The target is a reverse transcriptase RNase H-like domain-containing protein from Ectocarpus sp. CCAP 1310/34.

Target sequence: MVDLTKKDAVKSVAKRWGPKHDEAFAEVKRLLTNAPVLHFPDFSKEFVIHVDASEVGAGAFLAQQNGDDVNIVAYFSQRFNKSQQHYSATMKECYAVVLAIQHWRPYLWGRHFTCVTDHAALRYLYTMQDTSNMLTRWAIALQSFDFTTIPSLD

Starting binder: QLPPFAGNFSDFEIEDARYIGMLIMDDLIAEGKYPQVKTKKDKDEYTYVAAQQVLNVFEELDNQ

Modelled complex:
């Protein structure tokens, strides 16, 4: 039997439906057709995040080891704004790590995880002088998480 | 029970994403791309995974 709440949700979504819904449908269907099958998270196993930055944005994926296989749980990306695009390469990598960890906080909080990224990016936060309130906020945001950093092998 | 979605989204965005995720999974199952989906629990879990990716696209588009 169809739930009355579900009928109301279908009508509500139809009224809001616009170009962003079409684009999201197409992009995610393409992703799930062409990429490795995404897996539902297993909270009994450690998470690994892989983080990368380009000139124009952050990219990351959340994964878990399953025997010899790597199970991808989720992808994440976020474009930098114009100010952020002028960050140094090291700052872009550091910001990408901050973004990924904050995005996946519901999965990562309260448990140990591994972060695969350029090791020097996070060391920059650790060795910074008090030259920027932004860098200080990033360091504070990360200090409450329990993770090990492994360098990315390009 | 399903975990909370990552990111900061309104109830409307979550509702839209869940619906789109369901449509995507219906299509992929009908196309034979997900033969491992055998139970309602399987479908609910994959729909959740798809919905999270929809939300990530919403966030990406909103940042443009």
């Amino acid at each position: 039997m169809v739930d009355l709440t579900k009928k109301d949700a279908v009508k509500s979504v139809a009224k809001r439906w616009g170009p962003k819904h079409d684009e999201a449908f197409a992009e995610v269907k393409r992703l799930l057709t062409n990429a490795p099958v995404l897996h539902f998270p297993d909270f009994s196993k450690e998470f690994v995040i892989h983080v990368d930055a380009s000139e124009v944005g952050a990219g990351a994926f959340l994964a878990q080891q399953n025997g010899d296989d790597v199970n991808i749980v989720a992808y994440f990306s976020q474009r930098f704004n114009k100010s952020q695009q002028h960050y140094s390469a090291t700052m872009k990598e550091c910001y990408a790590v901050v973004l990924a960890i904050q995005h996946w906080r519901p999965y990562l909080w309260g448990r140990h995880f591994t972060c695969v990224t350029d090791h020097a990016a996070l060391r920059y936060l650790y060795t910074m002088q008090d030259t920027s309130n932004m860098l200080t906020r990033w360091a504070i945001a990360l200090q409450s998480f329990d993770f090990t950093t492994i360098p990315s092998l390009d | 029970q399903l975990p909370p979605f990552a990111g900061n989204f309104s109830d409307f965005e979550i509702e839209d994403a869940r619906y789109i995720g369901m449509l995507i999974m219906d299509d992929l199952i009908a196309e034979g791309k997900y033969p491992q989906v055998k139970t309602k629990k399987d479908k609910d879990e994959y729909t959740y995974v798809a919905a999270q990716q929809v939300l990530n696209v919403f966030e990406e588009l909103d940042n443009q």

All structures and binding outcomes here come from computer prediction, and none has been measured in an experiment.

## Variant 1

What does F12E + E45R + Q53M do to the starting binder?

Prediction: Computed binding goes up, and this variant becomes the running best. In the binder's second helix, Q53 lay against target V28, L31 and L38 and hydrogen-bonded to the Y75 backbone. In a shifted pose, M53 reaches target V28, L31, L32, P106 and Y107, a largely nonpolar patch that plausibly suits methionine better. E12 and R45 keep their predecessors' partners, target R16 and F40. No mutation can be credited alone.

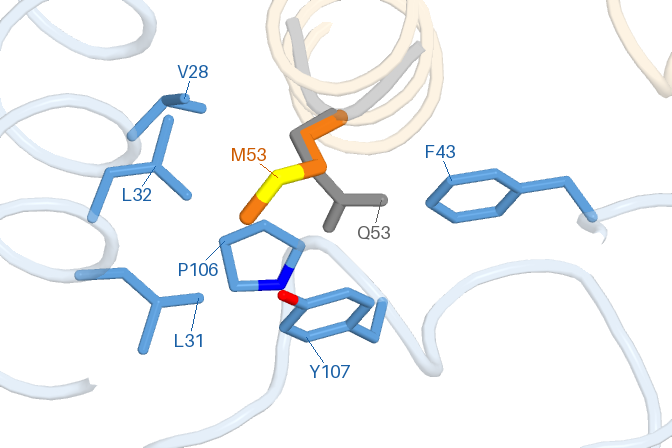
Q53M near target V28, L31, L32, F43, P106 and Y107, with the old side chain gray, the new one orange and target residues blue. Dashes in these pictures mark polar contacts in a single prediction; the text goes by what most predictions agree on, which may be fewer bonds.

## Variant 2

How does the running best respond to F9Y + E12R + L28P?

Prediction: Computed binding goes down sharply. Binder L28 touched target K29 and L32, whereas P28 has no lasting contact, and the pose moves. Proline lacks a backbone NH and may distort the first helix. R12 still meets target R16, now pairing like charges. Binder position 9 has no stable partner before or after.

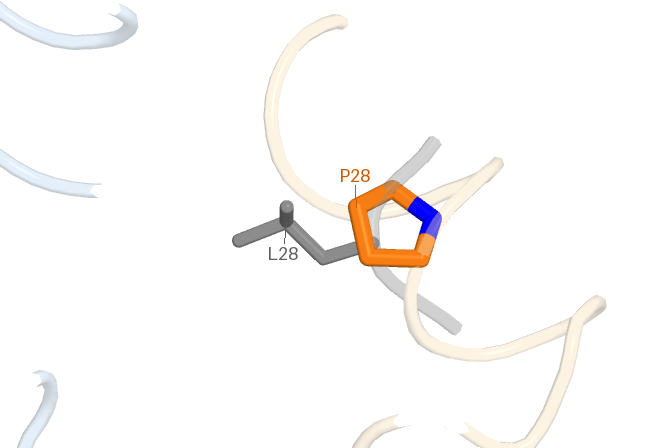
L28P, with no target residue near enough to draw.

## Variant 3

What follows from D27E + K33Y + M53L?

Prediction: Computed binding goes up, so all three mutations are carried forward. Binder L53 keeps methionine's partners and adds target F43, suggesting that branched leucine fits this patch well. The longer E27 retains the salt bridge to target K29 and also rests against that side chain. In the loop between the binder's helices, Y33 touches target T33 as lysine did.

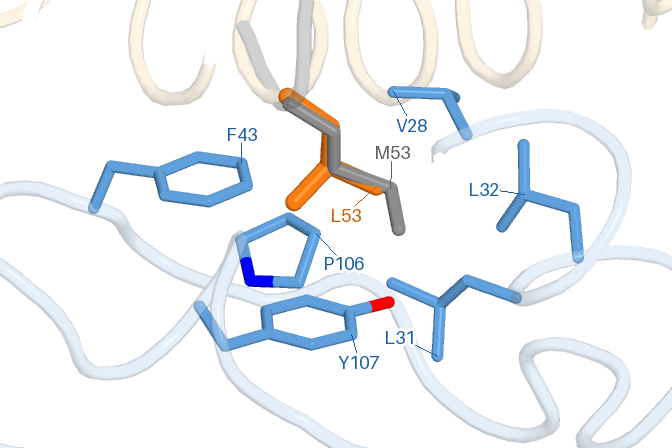
M53L among target V28, L31, L32, F43, P106 and Y107.

## Variant 4

Where does M25L + Y46W + L53F take the design?

Prediction: Computed binding goes down a long way. Binder Y46 lay against target V37 and F40, but the bulkier W46 only grazes F40. L25 loses methionine's faint contact with target L32. F53 keeps all of leucine's partners, so the contacts reveal no fault there, although its ring could crowd the site.

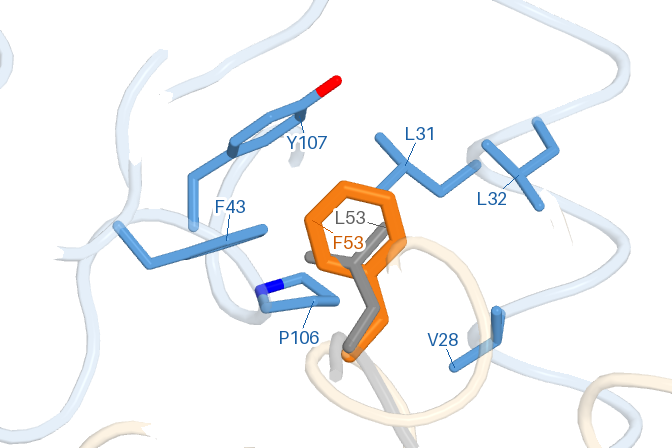
L53F among target V28, L31, L32, F43, P106 and Y107.

## Variant 5

What happens with Q52E + E60A + D62N?

Prediction: There is a large drop in computed binding. Binder E60 formed a salt bridge with target R105 and touched W109, while D62 paired with target K20. Neutral A60 and N62 hold none of these contacts, a likely part of the cost. The pose shifts, and binder position 52 trades target F43 for P106.

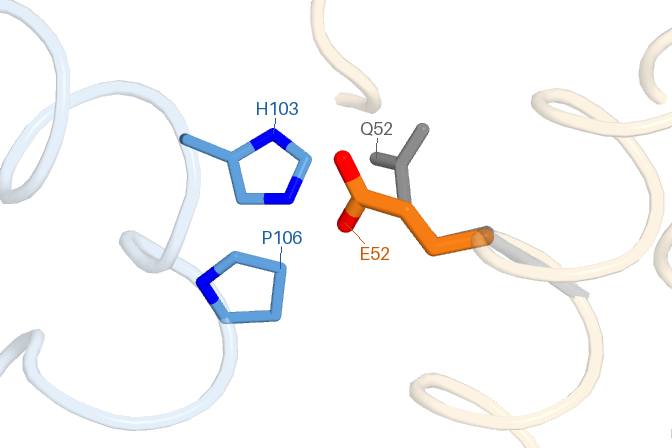
Q52E near target H103 and P106.

## Variant 6

How does E12D + E60D + L61E fare?

Prediction: Computed binding goes down steeply. Binder L61 rested against target K20 and E23. E61 still touches K20 but brings a negative charge close to E23, which probably repels it. In the altered pose, D60 loses target R105 and W109. D12 gains a salt bridge to target R16 without rescuing the variant.

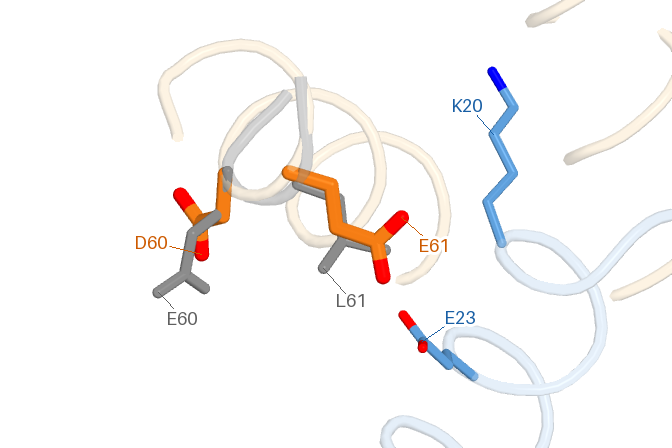
L61E and E60D, with target K20 and E23.

## Variant 7

What is the effect of E15Q + L53V + E59F?

Prediction: Computed binding goes down by a wide margin. Of leucine's partners, binder V53 keeps only target V28, and it picks up Y75. Valine may be too short to span the patch. Q15 exchanges a salt bridge with target R16 for a hydrogen bond, and F59 leaves target W109 for V56, G57 and R79 as the binder repositions.

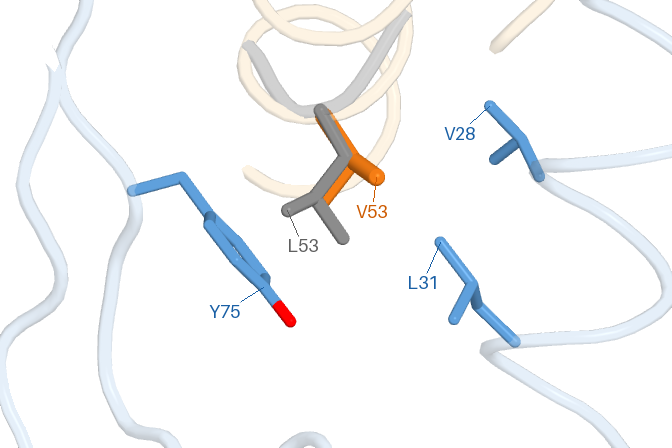
L53V near target V28, L31 and Y75.

## Variant 8

What comes of Y46L + V54I + E60D?

Prediction: Computed binding goes up, making this the running best. Binder I54 keeps target V28 and, with its extra carbon, reaches A24. L46 covers target V37 and F40 as tyrosine did. D60 holds the salt bridge to target R105 and the contact with W109, while binder N56 gains a hydrogen bond to target R111. E60D also appeared in variant 6, so its lost contacts there probably reflect the accompanying mutations.

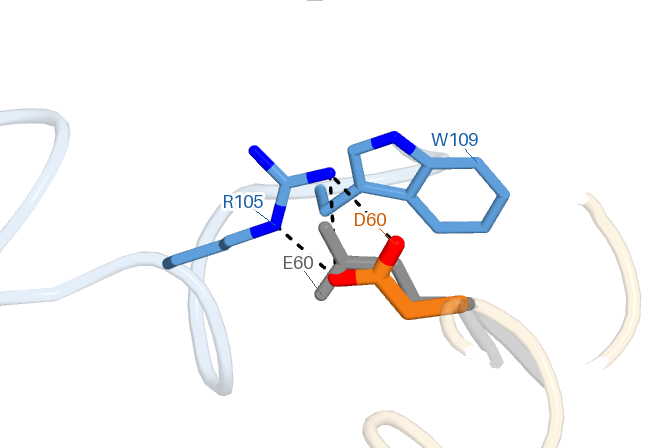
E60D beside target R105 and W109.

## Variant 9

How does E12Q + R45D + F58Y compare with the running best?

Prediction: Computed binding goes down. Binder F58 lay against target K20, H21 and A24, and Y58 loses H21, perhaps because its hydroxyl displaces the ring. Q12 still touches target R16 but offers no opposite charge. D45 stays on target F40, while binder N56 loses its hydrogen bond to target R111.

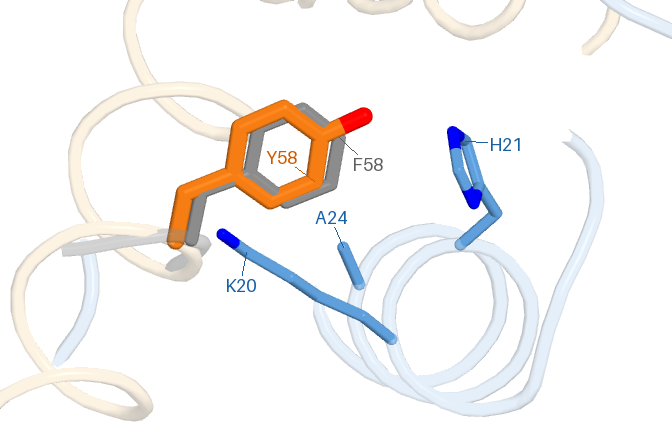
F58Y beside target K20, H21 and A24.

## Variant 10

What does E12Y + A50I + F58A change?

Prediction: Here computed binding goes down. Binder A58 only brushes target K20, H21 and A24, probably leaving a gap where the ring was. Y12 stays against target R16, and I50 firms up alanine's faint contact with target L32. Nearby, binder E13 and E15 lose their salt bridges to target K20 and R16, respectively.

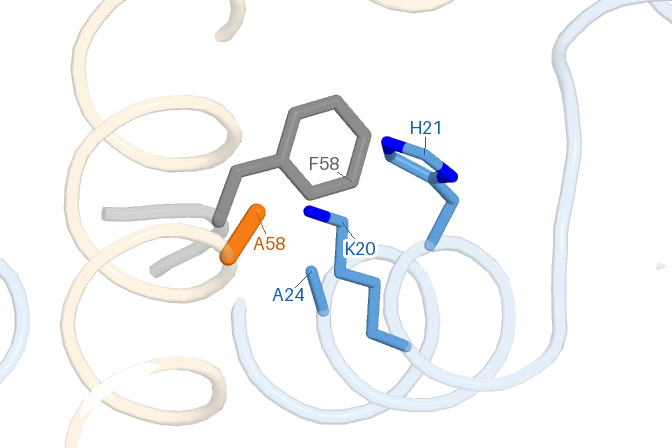
F58A beside target K20, H21 and A24.

## Variant 11

What results from I20W + A50W + L61H?

Prediction: Computed binding goes down heavily, and the binder cannot be placed reliably, so no new contacts can be read. Previously, binder I20 sat against target W17, H21 and F25, A50 grazed target V28 and L32, and L61 met target K20 and E23. Two tryptophans may be more bulk than this face can hold, but that is a guess.

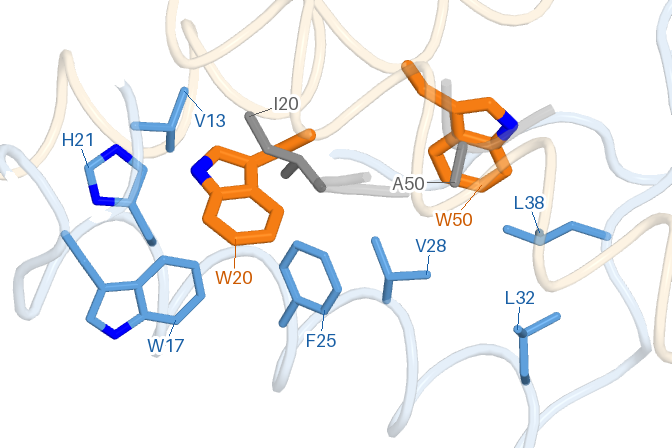
I20W and A50W, with target V13, W17, H21, F25, V28, L32 and L38.

## Variant 12

How does the design take E12H + A50M + F58Y?

Prediction: With this set, computed binding goes down. Binder H12 adds a hydrogen bond to target R16 and M50 settles against target L32, but L46 loses target V37. Y58 again gives up target H21. The repeated loss suggests that phenylalanine fits better, although F58Y is never tested alone.

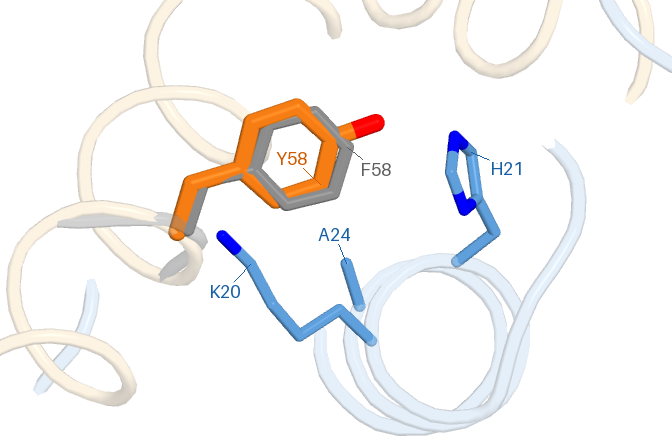
F58Y with target K20, H21 and A24.

## Variant 13

What happens when R45E + L53Q + D60E restores three starting residues?

Prediction: Computed binding goes down markedly. Binder Q53 keeps target V28 but loses L32, F43, P106 and Y107, consistent with a polar amide suiting this patch poorly. E45 leaves target F40, and E60 leaves target R105 and W109. Glutamate at 60 made those contacts in earlier designs, so it is unlikely to be the sole cause.

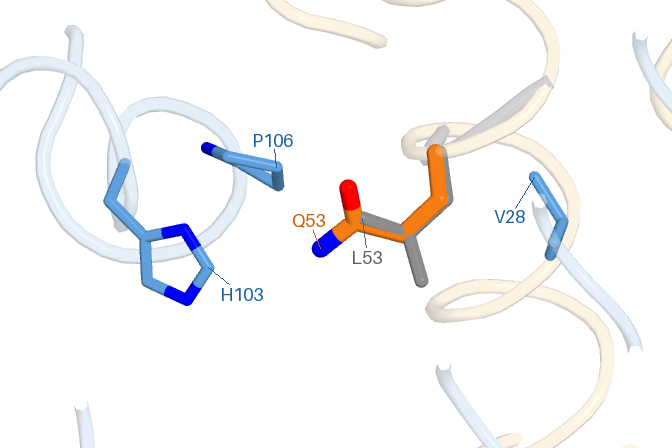
L53Q near target V28, H103 and P106.

## Variant 14

Where does A6P + K41E + R45F lead?

Prediction: It leads to a large fall in computed binding. Binder F45 extends beyond target F40 to P41, V73 and Y107, while P6 moves from target F43 to F76 and H103. Binder position 41 has no lasting contact either way. The pose changes, and binder Y34 loses target P36 and its hydrogen bond to the V37 backbone. The ring's new contacts may come at the expense of the loop's hold.

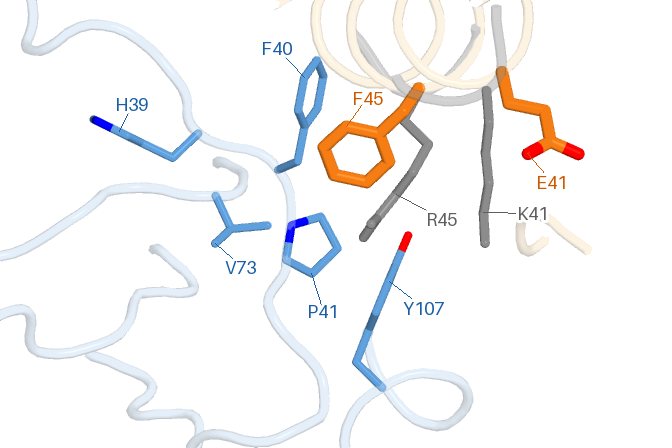
R45F and K41E, with target H39, F40, P41, V73 and Y107.

## Variant 15

What does I24L + Y34R + E59I do?

Prediction: Computed binding goes down substantially. Binder Y34 hydrogen-bonded to the backbone of target L32 and V37 and lay against P36 and V37. R34 retains only P36, suggesting that flexible arginine cannot replace the ring and hydroxyl. I59 keeps target W109 but cannot form glutamate's salt bridge to R111. L24 meets target F25, V28 and K29, just as isoleucine did.

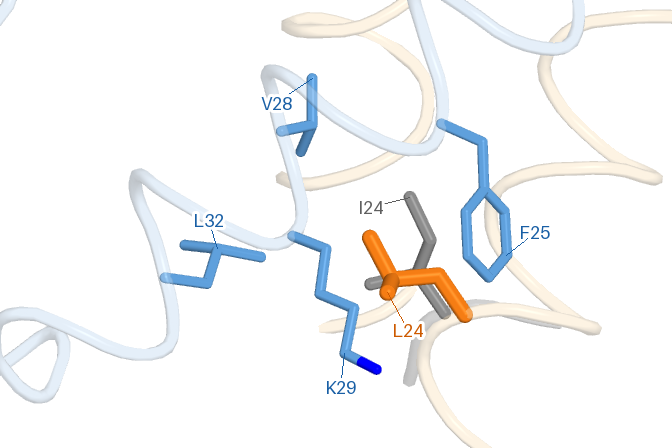
I24L beside target F25, V28, K29 and L32.

## Variant 16

How does Y19A + L53K + V57M turn out?

Prediction: Computed binding goes down greatly, and the pose shifts. Binder K53 keeps target V28 and L32 but loses F43, P106 and Y107, and a charge is probably costly in that nonpolar setting. The small A19 touches target A9 and V13, giving up tyrosine's contacts with V10 and W17. M57 keeps target A24 but swaps P106 for E23 and E27.

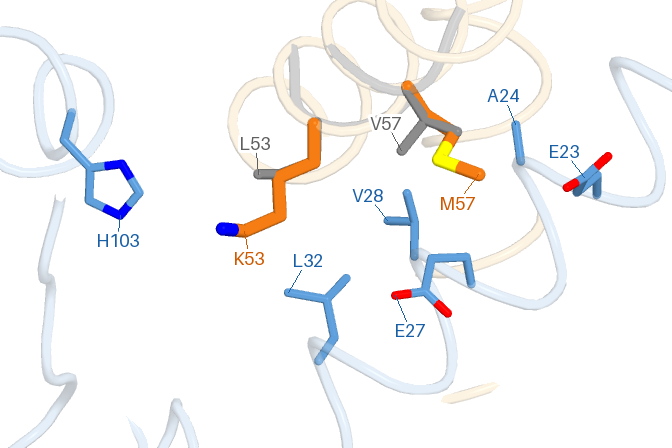
L53K and V57M, with target E23, A24, E27, V28, L32 and H103.

## Variant 17

What is the outcome of I24E + L28Q + D62Y?

Prediction: Computed binding goes down. Binder E24 keeps target F25 and K29 but loses V28, plausibly because a carboxylate suits that surface less than isoleucine. Q28 stays on target L32 and trades K29 for a hydrogen bond to T33. Y62 loses aspartate's salt bridge to target K20, and binder E13 loses its own as well.

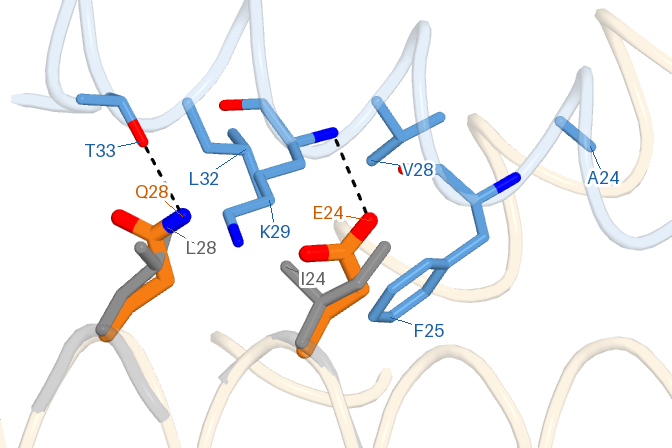
I24E and L28Q, with target A24, F25, V28, K29, L32 and T33.

## The best design

Variant 8 is the best overall, with computed binding far above the start and a confidently predicted interface. It carries F12E + D27E + K33Y + E45R + Y46L + Q53L + V54I + E60D.

Final binder: QLPPFAGNFSDEEIEDARYIGMLIMDELIAEGYYPQVKTKKDKDRLTYVAAQLILNVFEDLDNQ

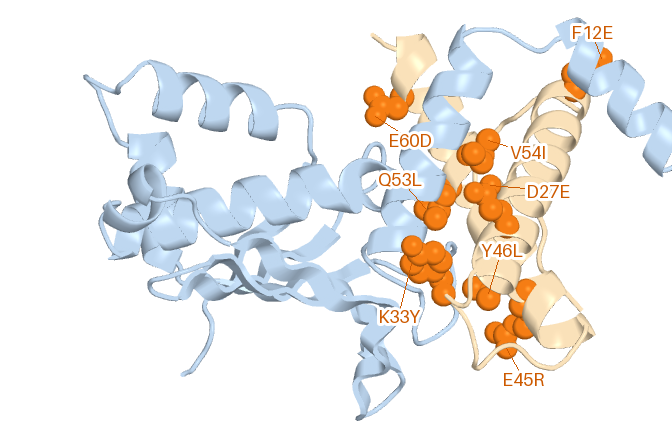
The whole final complex, with the target pale blue, the binder pale orange and side chains that differ from the start as orange spheres.

## What this target wants

Every variant changes three positions together, so these preferences are inferences. The predictions favor a nonpolar center, with leucine at binder position 53 spanning target V28, L32, F43, P106 and Y107. Methionine also serves, while variants that introduce valine, phenylalanine, glutamine or lysine there fare much worse. Around it, they favor medium aliphatic side chains at binder positions 20, 24, 28, 46, 54, 57 and 61.

Rings are favored at particular binder sites: Y19 against target V10, V13 and W17, Y34 against target P36 and V37 with its hydrogen bonds to the backbone, and F58 against target K20, H21 and A24.

At the rim, the predictions favor acidic binder residues facing the target's basic ones: E15 and D16 for R16, E13 and D62 for K20, E27 for K29, E59 for R111, and either acid at 60 for R105.

They weigh against proline within the first helix, an acid at binder position 61 beside target E23, added bulk at positions 20, 46 and 50, and removing the rim's charges. New contacts alone are a poor guide, since several variants gain some while their computed binding goes down.